# Substitutions in a minibinder against a BrnT family toxin

The target was a BrnT family toxin from Acetobacteraceae.

Target sequence: MIQPVPLRDYSVFTDEGLFSAYYIAYTIRMRYDWDDTKRAANIAKHGVDFTAAEDFEWDVALVIASHSATEPRLVGIAPIRRRLHVLVYSIETRIVRIISLRKANRREAKLYEAQT

Starting binder sequence: MPEDFRRIFRGRFLLVDGDDVARLLVTVAEDRDGVLHVYLRSDPLNPAQRELLPAAVAHAIFGFRMTGR

Modelled complex:
């Protein structure tokens, strides 16, 4: 459930010197959701249950964003219990929809380390 | 550097437009009055990458609240 909470102005500053202010009026609680068939397939293929996403370390995650032709998808790279994982997901309203979750490979680990 | 802030969250993003990749760091800092301050630091952005900024800021604020428990 989204409960509106008044937020004061916040300042946005870039290296390019641009400022913008955004008003965020909501406290957002997020939930994980998934297709049960995809959850089972992910376990069979990768040995990882989507429930492990509860331990995904968002505060140190690298998030890859791009324009999607058909569906917005995000790729997050972060530790789960000291092992880097790759989470493919989308966000709609208050739901993180998990598409896949697996351990990061060497290339992905190198990308993460270079960017964090 | 926000020295008087209660809590700080840093969201790291790669903003991808075809072969063009730009790094973005979004810092969300809460002051003692509960007001959020958002700082952006990035590589130069093309117009398509700039269009991703509102989503990245929203995601970073969401990430801040997730980690704030």
């Amino acid at each position: 459930m989204i409960q509106p909470v008044p937020l004061r102005d916040y300042s946005v500053f870039t290296d390019e010197g641009l400022f913008s202010a955004y008003y965020i009026a909501y406290t957002i609680r997020m939930r994980y959701d998934w297709d049960d068939t995809k959850r089972a397939a992910n376990i069979a293929k990768h040995g990882v249950d989507f429930t492990a996403a509860e331990d995904f370390e968002w505060d140190v995650a690298l998030v890859i964003a791009s324009h999607s032709a058909t569906e917005p998808r995000l790729v997050g790279i972060a530790p789960i219990r000291r092992r880097l994982h790759v989470l493919v997901y989308s966000i709609e309203t208050r739901i993180v929809r998990i598409i896949s979750l697996r351990k990061a490979n060497r290339r992905e680990a190198k990308l993460y380390e270079a960017q964090t | 550097m926000p020295e008087d802030f209660r809590r700080i969250f840093r969201g790291r993003f790669l903003l991808v437009d075809g072969d063009d990749v730009a790094r973005l760091l979004v810092t969300v800092a809460e002051d003692r009055d509960g007001v959020l301050h958002v700082y952006l630091r990035s590589d130069p952005l093309n117009p398509a990458q700039r269009e991703l900024l509102p989503a990245a800021v929203a995601h970073a604020i969401f990430g801040f609240r997730m980690t704030g428990r």

All structures and binding outcomes described here were predicted by computation, and none was measured in an assay.

## Step 1: M1P and L40Q

Together, M1P and L40Q were predicted to be advantageous, and the result replaced the starting design as the template. In the binder's third strand, Leu40 had rested against target Phe13. Gln40 instead formed a main-chain hydrogen bond with Phe13 and lay against target Thr14, with some movement of the binder. Position 1 had no lasting target contact as either methionine or proline. The new backbone pairing may have helped, but neither substitution was tested alone.

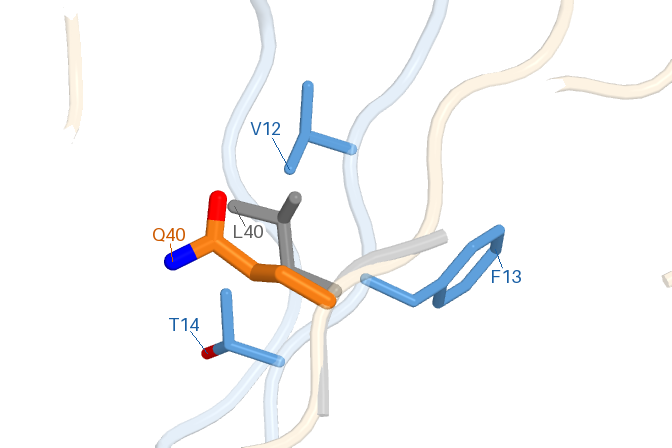
L40Q beside target Val12, Phe13 and Thr14, with the old side chain in gray, the new one in orange and the target's residues in blue. In every panel, a dashed line is a polar contact in that particular model; the text counts only contacts that most of the models share.

## Step 2: R12V and F62Y

The pair R12V and F62Y was predicted to be damaging and was dropped. In the binder's first strand, Val12 kept the backbone hydrogen bond to target Val63 but traded contact with target Thr116 for Leu62. On the binder's helix, Phe62 had sat against target Met30, Ile91 and Thr93, and tyrosine lost Thr93 as the pose adjusted. An added hydroxyl may suit this largely nonpolar patch poorly, although either substitution could have been responsible.

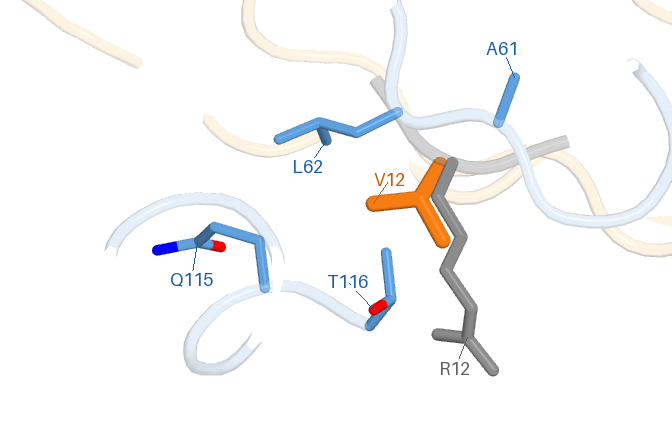
R12V with target Ala61, Leu62, Gln115 and Thr116.

## Step 3: V35R and R65H

V35R with R65H was predicted to be advantageous, and both were carried forward. Binder Val35 had only grazed target Asp9, whereas the longer arginine lay against it, a sensible match of charges even though no salt bridge appeared. Binder Arg65 had brushed the target from Tyr23 to Ile28, while His65 settled on target Met30. Both positions thus exchanged marginal contacts for firmer ones, which perhaps outweighed the separation of binder Arg23 from target Gln115 and binder Phe62 from target Thr93.

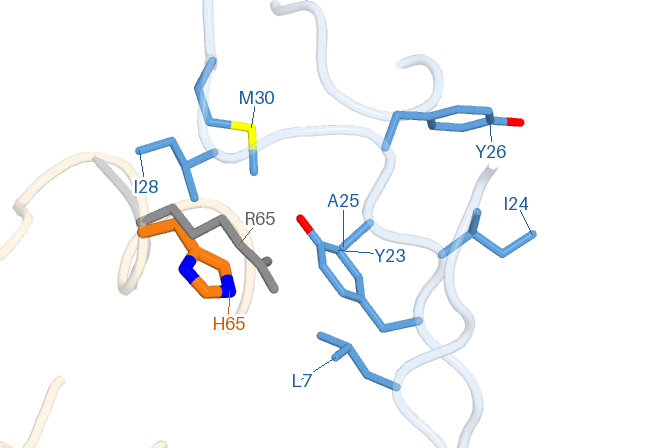
R65H with target residues including Tyr23, Ile24, Tyr26, Ile28 and Met30.

## Step 4: R10M and L52T

Combining R10M and L52T was predicted to be damaging, so the template stood. Binder position 10 only skimmed target Asp59 before and after. On the helix, Leu52 had covered target Ser66 and His67, but threonine reached only His67. Nearby, binder Ala48 lost its backbone hydrogen bond to His67, while binder Val16 gained one. This rearrangement made the shorter, more polar side chain at 52 the likelier cause.

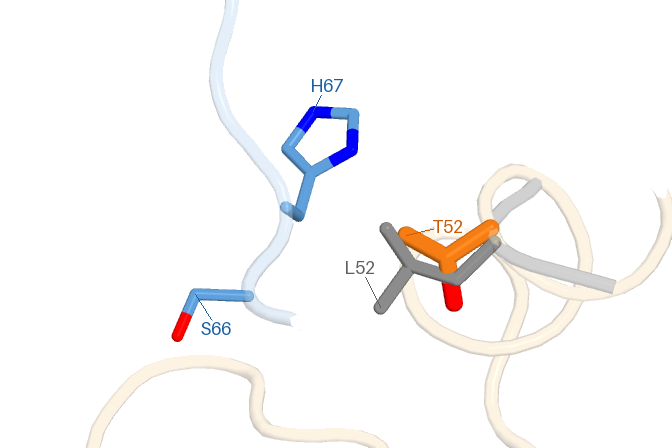
L52T with target Ser66 and His67, the old binder superimposed on the new pose.

## Step 5: L52V

On its own, L52V was also predicted to be damaging and was discarded. Val52 touched target Ala65 and His67 but gave up Ser66, and the hydrogen bond to His67 again passed from binder Ala48 to Val16. Since valine is nonpolar, polarity could not be the common explanation. Valine and threonine are both shorter than leucine and branched at the beta carbon, so I would infer that this site preferred leucine's reach, its greater ease in a helix, or both.

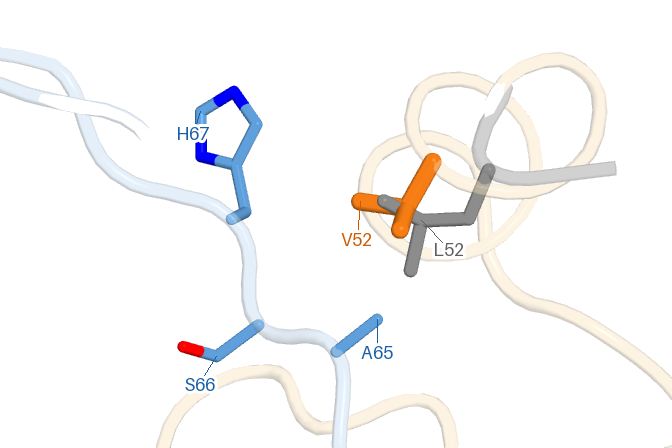
L52V with target Ala65, Ser66 and His67.

## Step 6: Y39F

Y39F was predicted to be tolerated, with no real change, and the template kept its tyrosine. Either ring in the binder's third strand lay against target Phe13, although the binder moved. The hydroxyl apparently contributed little to that contact.

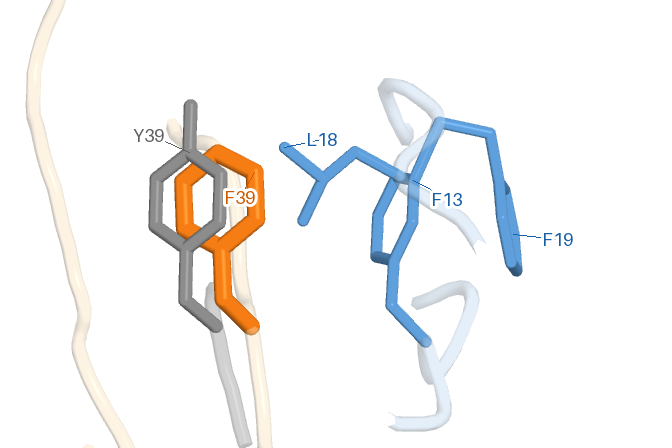
Y39F with target Phe13, Leu18 and Phe19.

## Step 7: H59S

The single substitution H59S was predicted to be strongly advantageous and entered the template. Binder His59 had pressed against target Trp58, Val63, Tyr89 and Ile91 while hydrogen bonding to Tyr89. Serine kept only the hydrogen bond. The binder resettled, however, and its helix made new contacts: Leu52 and Ala55 reached target Pro72, and Ala58 reached target Ile91.

The likely reading is that histidine had propped the helix away from the target's sheet, and a smaller polar residue let it seat better. The gain came despite binder Arg12, Leu14 and Tyr39 losing contact with target Thr116, Leu111 and Phe13, respectively.

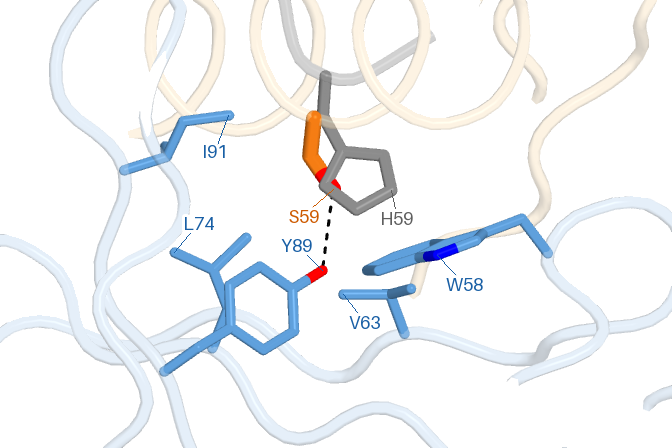
H59S among target Trp58, Val63, Leu74, Tyr89 and Ile91.

## Step 8: D33F and S59F

D33F and S59F together were predicted to be severely damaging, and neither was kept. In a binder loop, Phe33 merely brushed target Arg8, where aspartate had made no stable contact. Binder Phe59 met target Trp58, Val63, Leu74, Tyr89 and Ile91 but could not supply the hydrogen bond to Tyr89. The binder moved, its Ala58 leaving Ile91 and its Phe62 leaving target Arg31 and Tyr32. This fitted the idea that bulk at 59 displaces the helix, though D33F may have contributed.

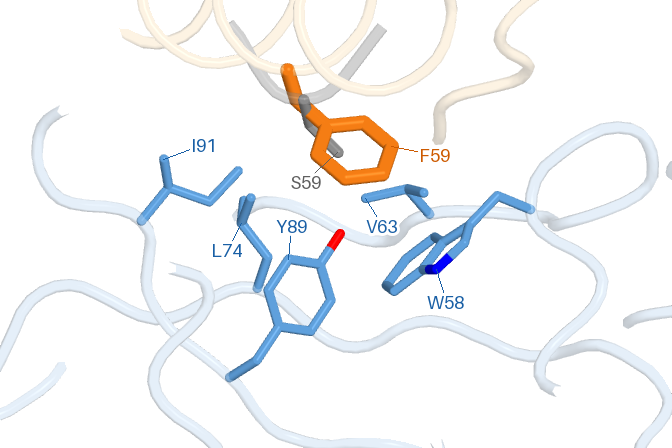
S59F among target Trp58, Val63, Leu74, Tyr89 and Ile91.

## Step 9: R41I and I61E

R41I plus I61E was predicted to be tolerated, without a gain that would change the template. Binder Arg41 had lacked a regular partner, and isoleucine found target Phe19. Binder Ile61 had hardly reached target Met30, whereas glutamate formed a salt bridge with target Arg8 and a hydrogen bond to target Tyr22. In the altered pose, binder Phe62 lost target Arg94. That loss, or the cost of stripping water from charged groups, may have offset the new interactions.

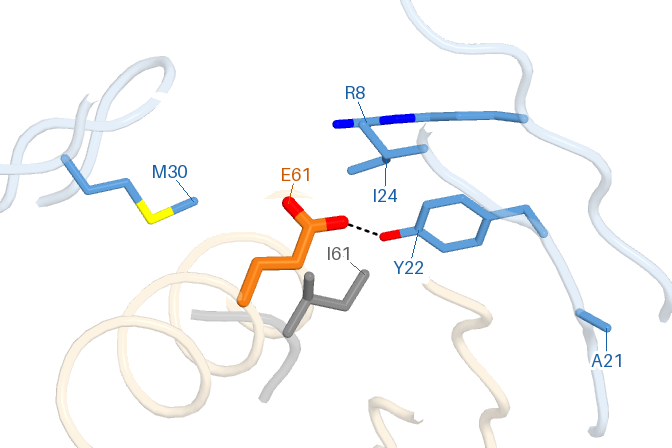
I61E with target Arg8, Ala21, Tyr22, Ile24 and Met30.

## Step 10: E3V and R41V

The prediction for E3V with R41V was that the pair would be severely damaging, and it was rejected. Neither binder position held a persistent target contact before or after. The binder moved and its Phe62 lost target Arg94, but that had also happened without penalty in the previous step. The contacts did not explain this result.

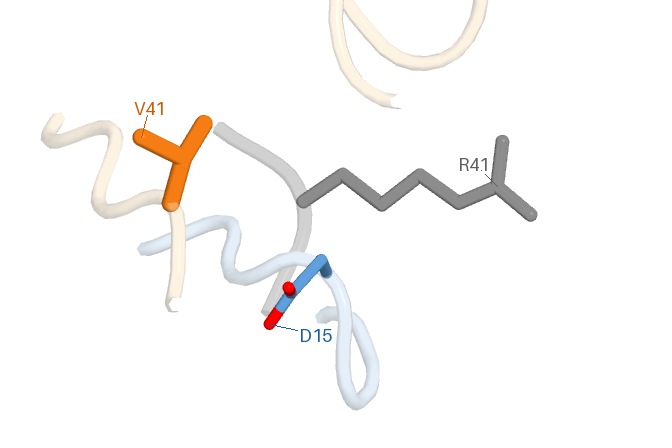
R41V with target Asp15, the old binder superimposed on the new pose.

## Step 11: L14R and A48N

L14R and A48N were jointly predicted to be highly damaging, leaving the template as it was. Binder Leu14 had paired its backbone with target Val63 and Ala65 while its side chain lay on target Leu62, Ile64 and Gln115. Arginine retained only the Ile64 contact and the Ala65 bond. Binder Asn48 lost the backbone hydrogen bond that alanine had made to target His67, and the binder adopted a different pose. A charge on this hydrophobic strand surface plausibly disrupted the pairing, but the two effects could not be separated.

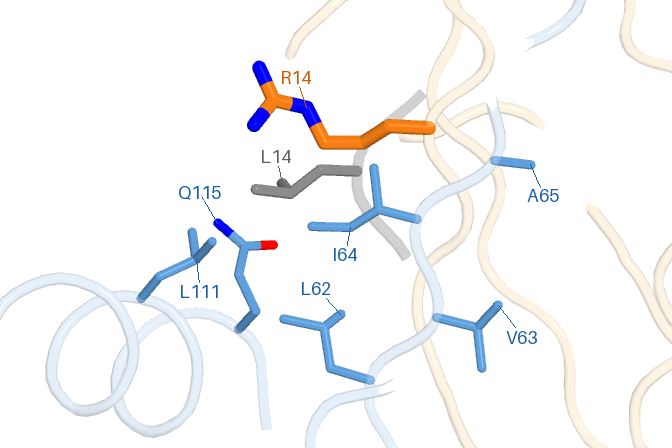
L14R with target Leu62 to Ala65, Leu111 and Gln115.

## Step 12: Q40L and A56V

Q40L with A56V was predicted to be tolerated but neutral, and was not adopted. By now binder Gln40 only grazed target Leu7, and the restored leucine made similarly faint contact with target Val12, Phe13 and Thr14. Binder Val56 just reached target Ala65, where alanine had had no firm partner. The backbone bond seen at position 40 in step 1 was already gone from the template, which may explain why reverting made little difference.

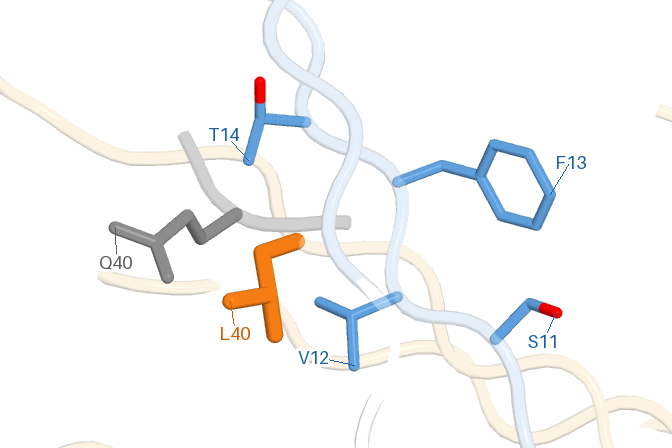
Q40L with target Ser11, Val12, Phe13 and Thr14.

## Step 13: R35W and Q40H

Introducing R35W and Q40H was predicted to be tolerated, with no advantage over the template, which was retained. Binder Arg35 had been lying on target Tyr22, and tryptophan instead met target Arg8, Tyr23 and Ala25. Binder His40 remained peripheral, skimming target Leu18 and Ser20. The partners of the binder's third strand kept changing between models, suggesting that this part of the target offered no well-defined pocket.

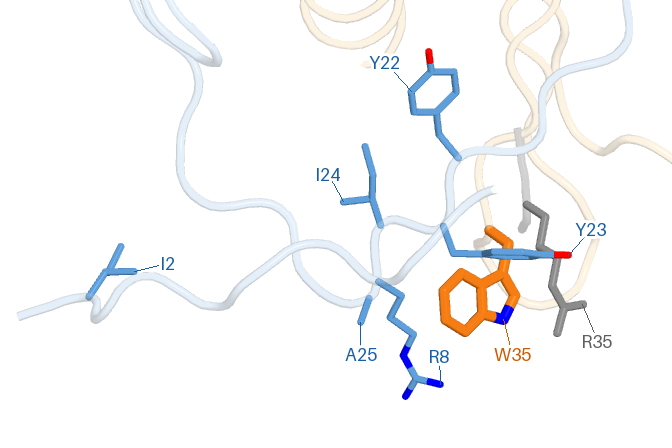
R35W with target Ile2, Arg8 and Tyr22 to Ala25.

## Step 14: G34V and Y39V

G34V and Y39V were predicted to be tolerated as a pair, but brought no improvement and were left out. Binder Gly34 had scarcely met target Tyr22, and valine gave it a side chain to set against target Tyr26. Binder Tyr39 had rested on target Pro4, whereas Val39 only brushed target Ser11. The gain and loss may have cancelled, or neither may have mattered much.

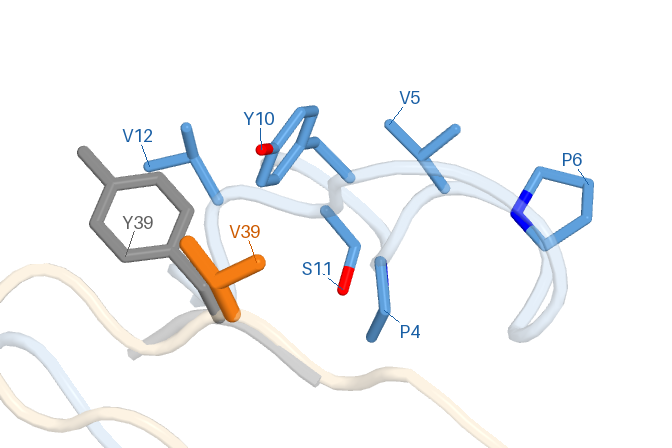
Y39V with target Pro4 to Pro6 and Tyr10 to Val12.

## Step 15: V16P and P44D

The combination of V16P and P44D was predicted to be tolerated, about level with the template, which stayed in place. Binder Val16 had made a main-chain hydrogen bond with target Ala65. Proline, which has no amide hydrogen, lost that bond and leaned on target Ile64 instead. Binder loop position 44 had no consistent target contact in either form. This end of the strand pairing seemed able to exchange a hydrogen bond for nonpolar contact.

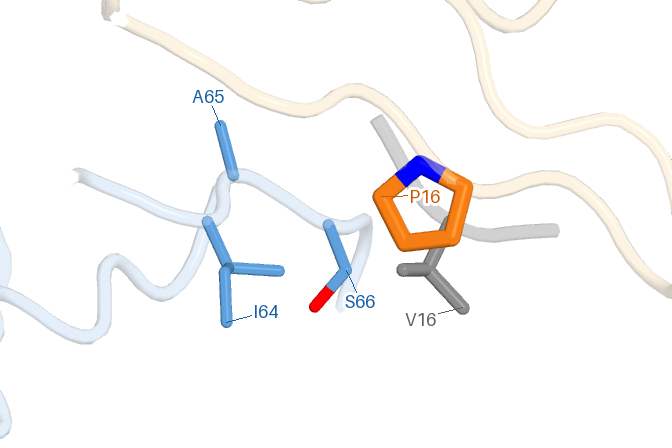
V16P with target Ile64, Ala65 and Ser66.

## Step 16: V38I and G63I

V38I alongside G63I was predicted to be damaging and went no further. Binder Val38 had sat against target Phe13, but isoleucine only grazed target Val12. On the binder's helix, Ile63 pressed on target Trp58, which glycine had hardly touched. As the binder moved, its Phe9 lost Trp58, its Phe62 lost target Arg31, and its Arg69 lost a salt bridge to target Glu54. Added bulk on the helix may again have displaced useful neighbours, although G63I was not tested alone.

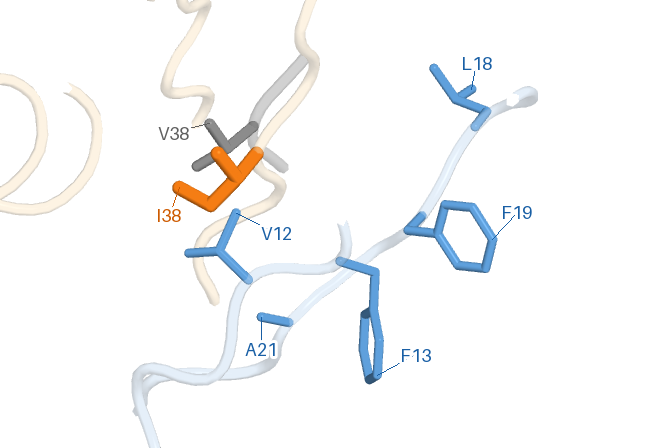
V38I with target Val12, Phe13, Leu18, Phe19 and Ala21.

## Step 17: F9Y and R41M

F9Y with R41M was predicted to be tolerated, making too little difference to be kept. Binder Tyr9 preserved phenylalanine's contacts with target Trp58 and Asp59 and added a hydrogen bond to the Trp58 backbone. Binder Met41, like arginine, found no stable partner. The new bond may simply have replaced one to water, for little net gain.

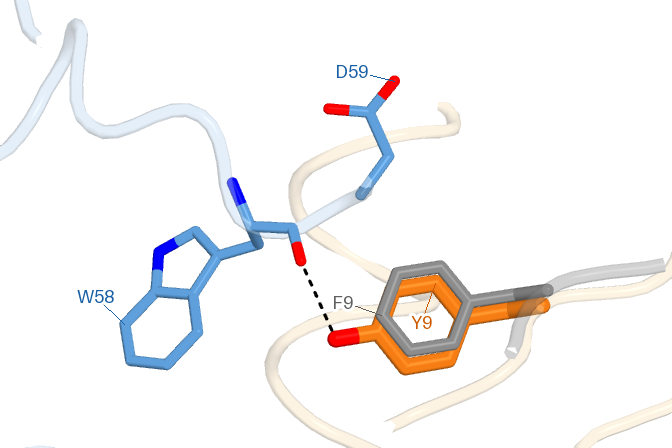
F9Y with target Trp58 and Asp59.

## Step 18: T67A

T67A was predicted to be tolerated, with essentially no effect, and the template kept threonine. Near the end of the binder's helix, Thr67 had lain against target Trp58 and Asp59. Alanine retained only a glancing contact with Asp59 as the pose adjusted, suggesting that the threonine contacts had contributed little.

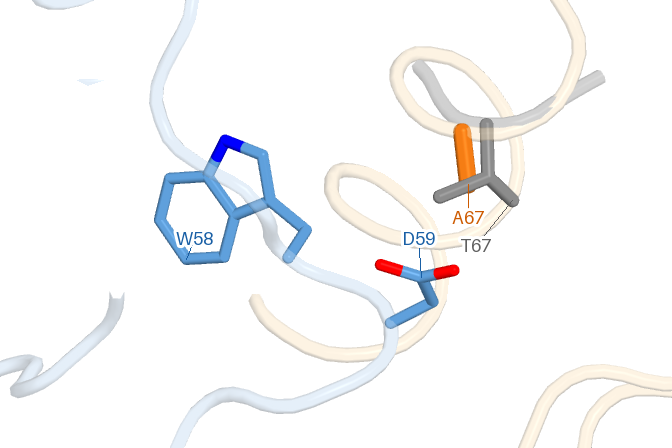
T67A with target Trp58 and Asp59.

## The final design

The best design was the template from step 7, carrying M1P, V35R, L40Q, H59S and R65H. It was predicted to be far better than the starting design, and its interface was modelled with confidence.

Final binder sequence: PPEDFRRIFRGRFLLVDGDDVARLLVTVAEDRDGRLHVYQRSDPLNPAQRELLPAAVASAIFGFHMTGR

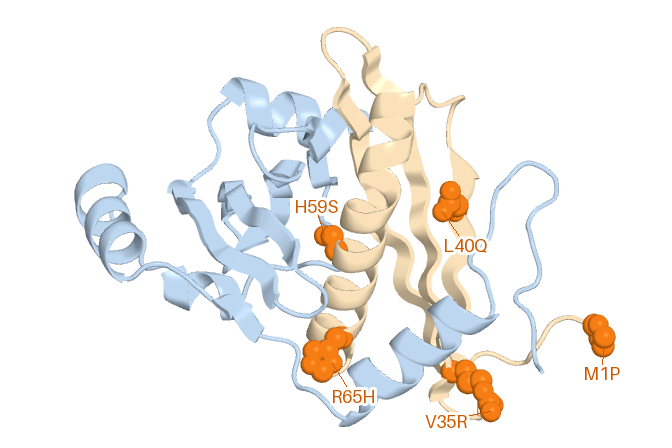
The whole final complex, with the target in pale blue, the binder in pale orange and the side chains that differ from the start as orange spheres.

## What this target wants from a binder

The predictions favored a binder strand paired with the target's backbone at Val63 and Ala65. Binder Leu14 was central, laying a nonpolar side chain over target Leu62 and Ile64, while the bond from binder Val16 appeared replaceable. An aromatic ring at binder position 9, phenylalanine or tyrosine, suited target Trp58 and Asp59.

They also favored a closely seated helix, with the clearest evidence for a small polar serine at binder position 59, hydrogen bonded to target Tyr89. Leucine was preferred at 52, spanning target Ala65 to His67 and Pro72, with the backbone of binder Ala48 bonded to His67. Binder Phe62 occupied the largely hydrophobic patch around target Met30, Tyr32, Trp58, Ile91 and Val96, flanked by binder His65 and Met66.

The predictions disfavored bulky rings at binder position 59 and short, beta-branched residues at 52. Arginine at 14, tyrosine at 62 and isoleucine at 63 were also suspect, though each was tried only with another substitution. Once Ser59 was in place, new contacts with the target's N-terminal region brought no further predicted benefit. Overall, the models favored side chains that let the strand and helix sit against the target together, even where a larger residue would have made more contact locally.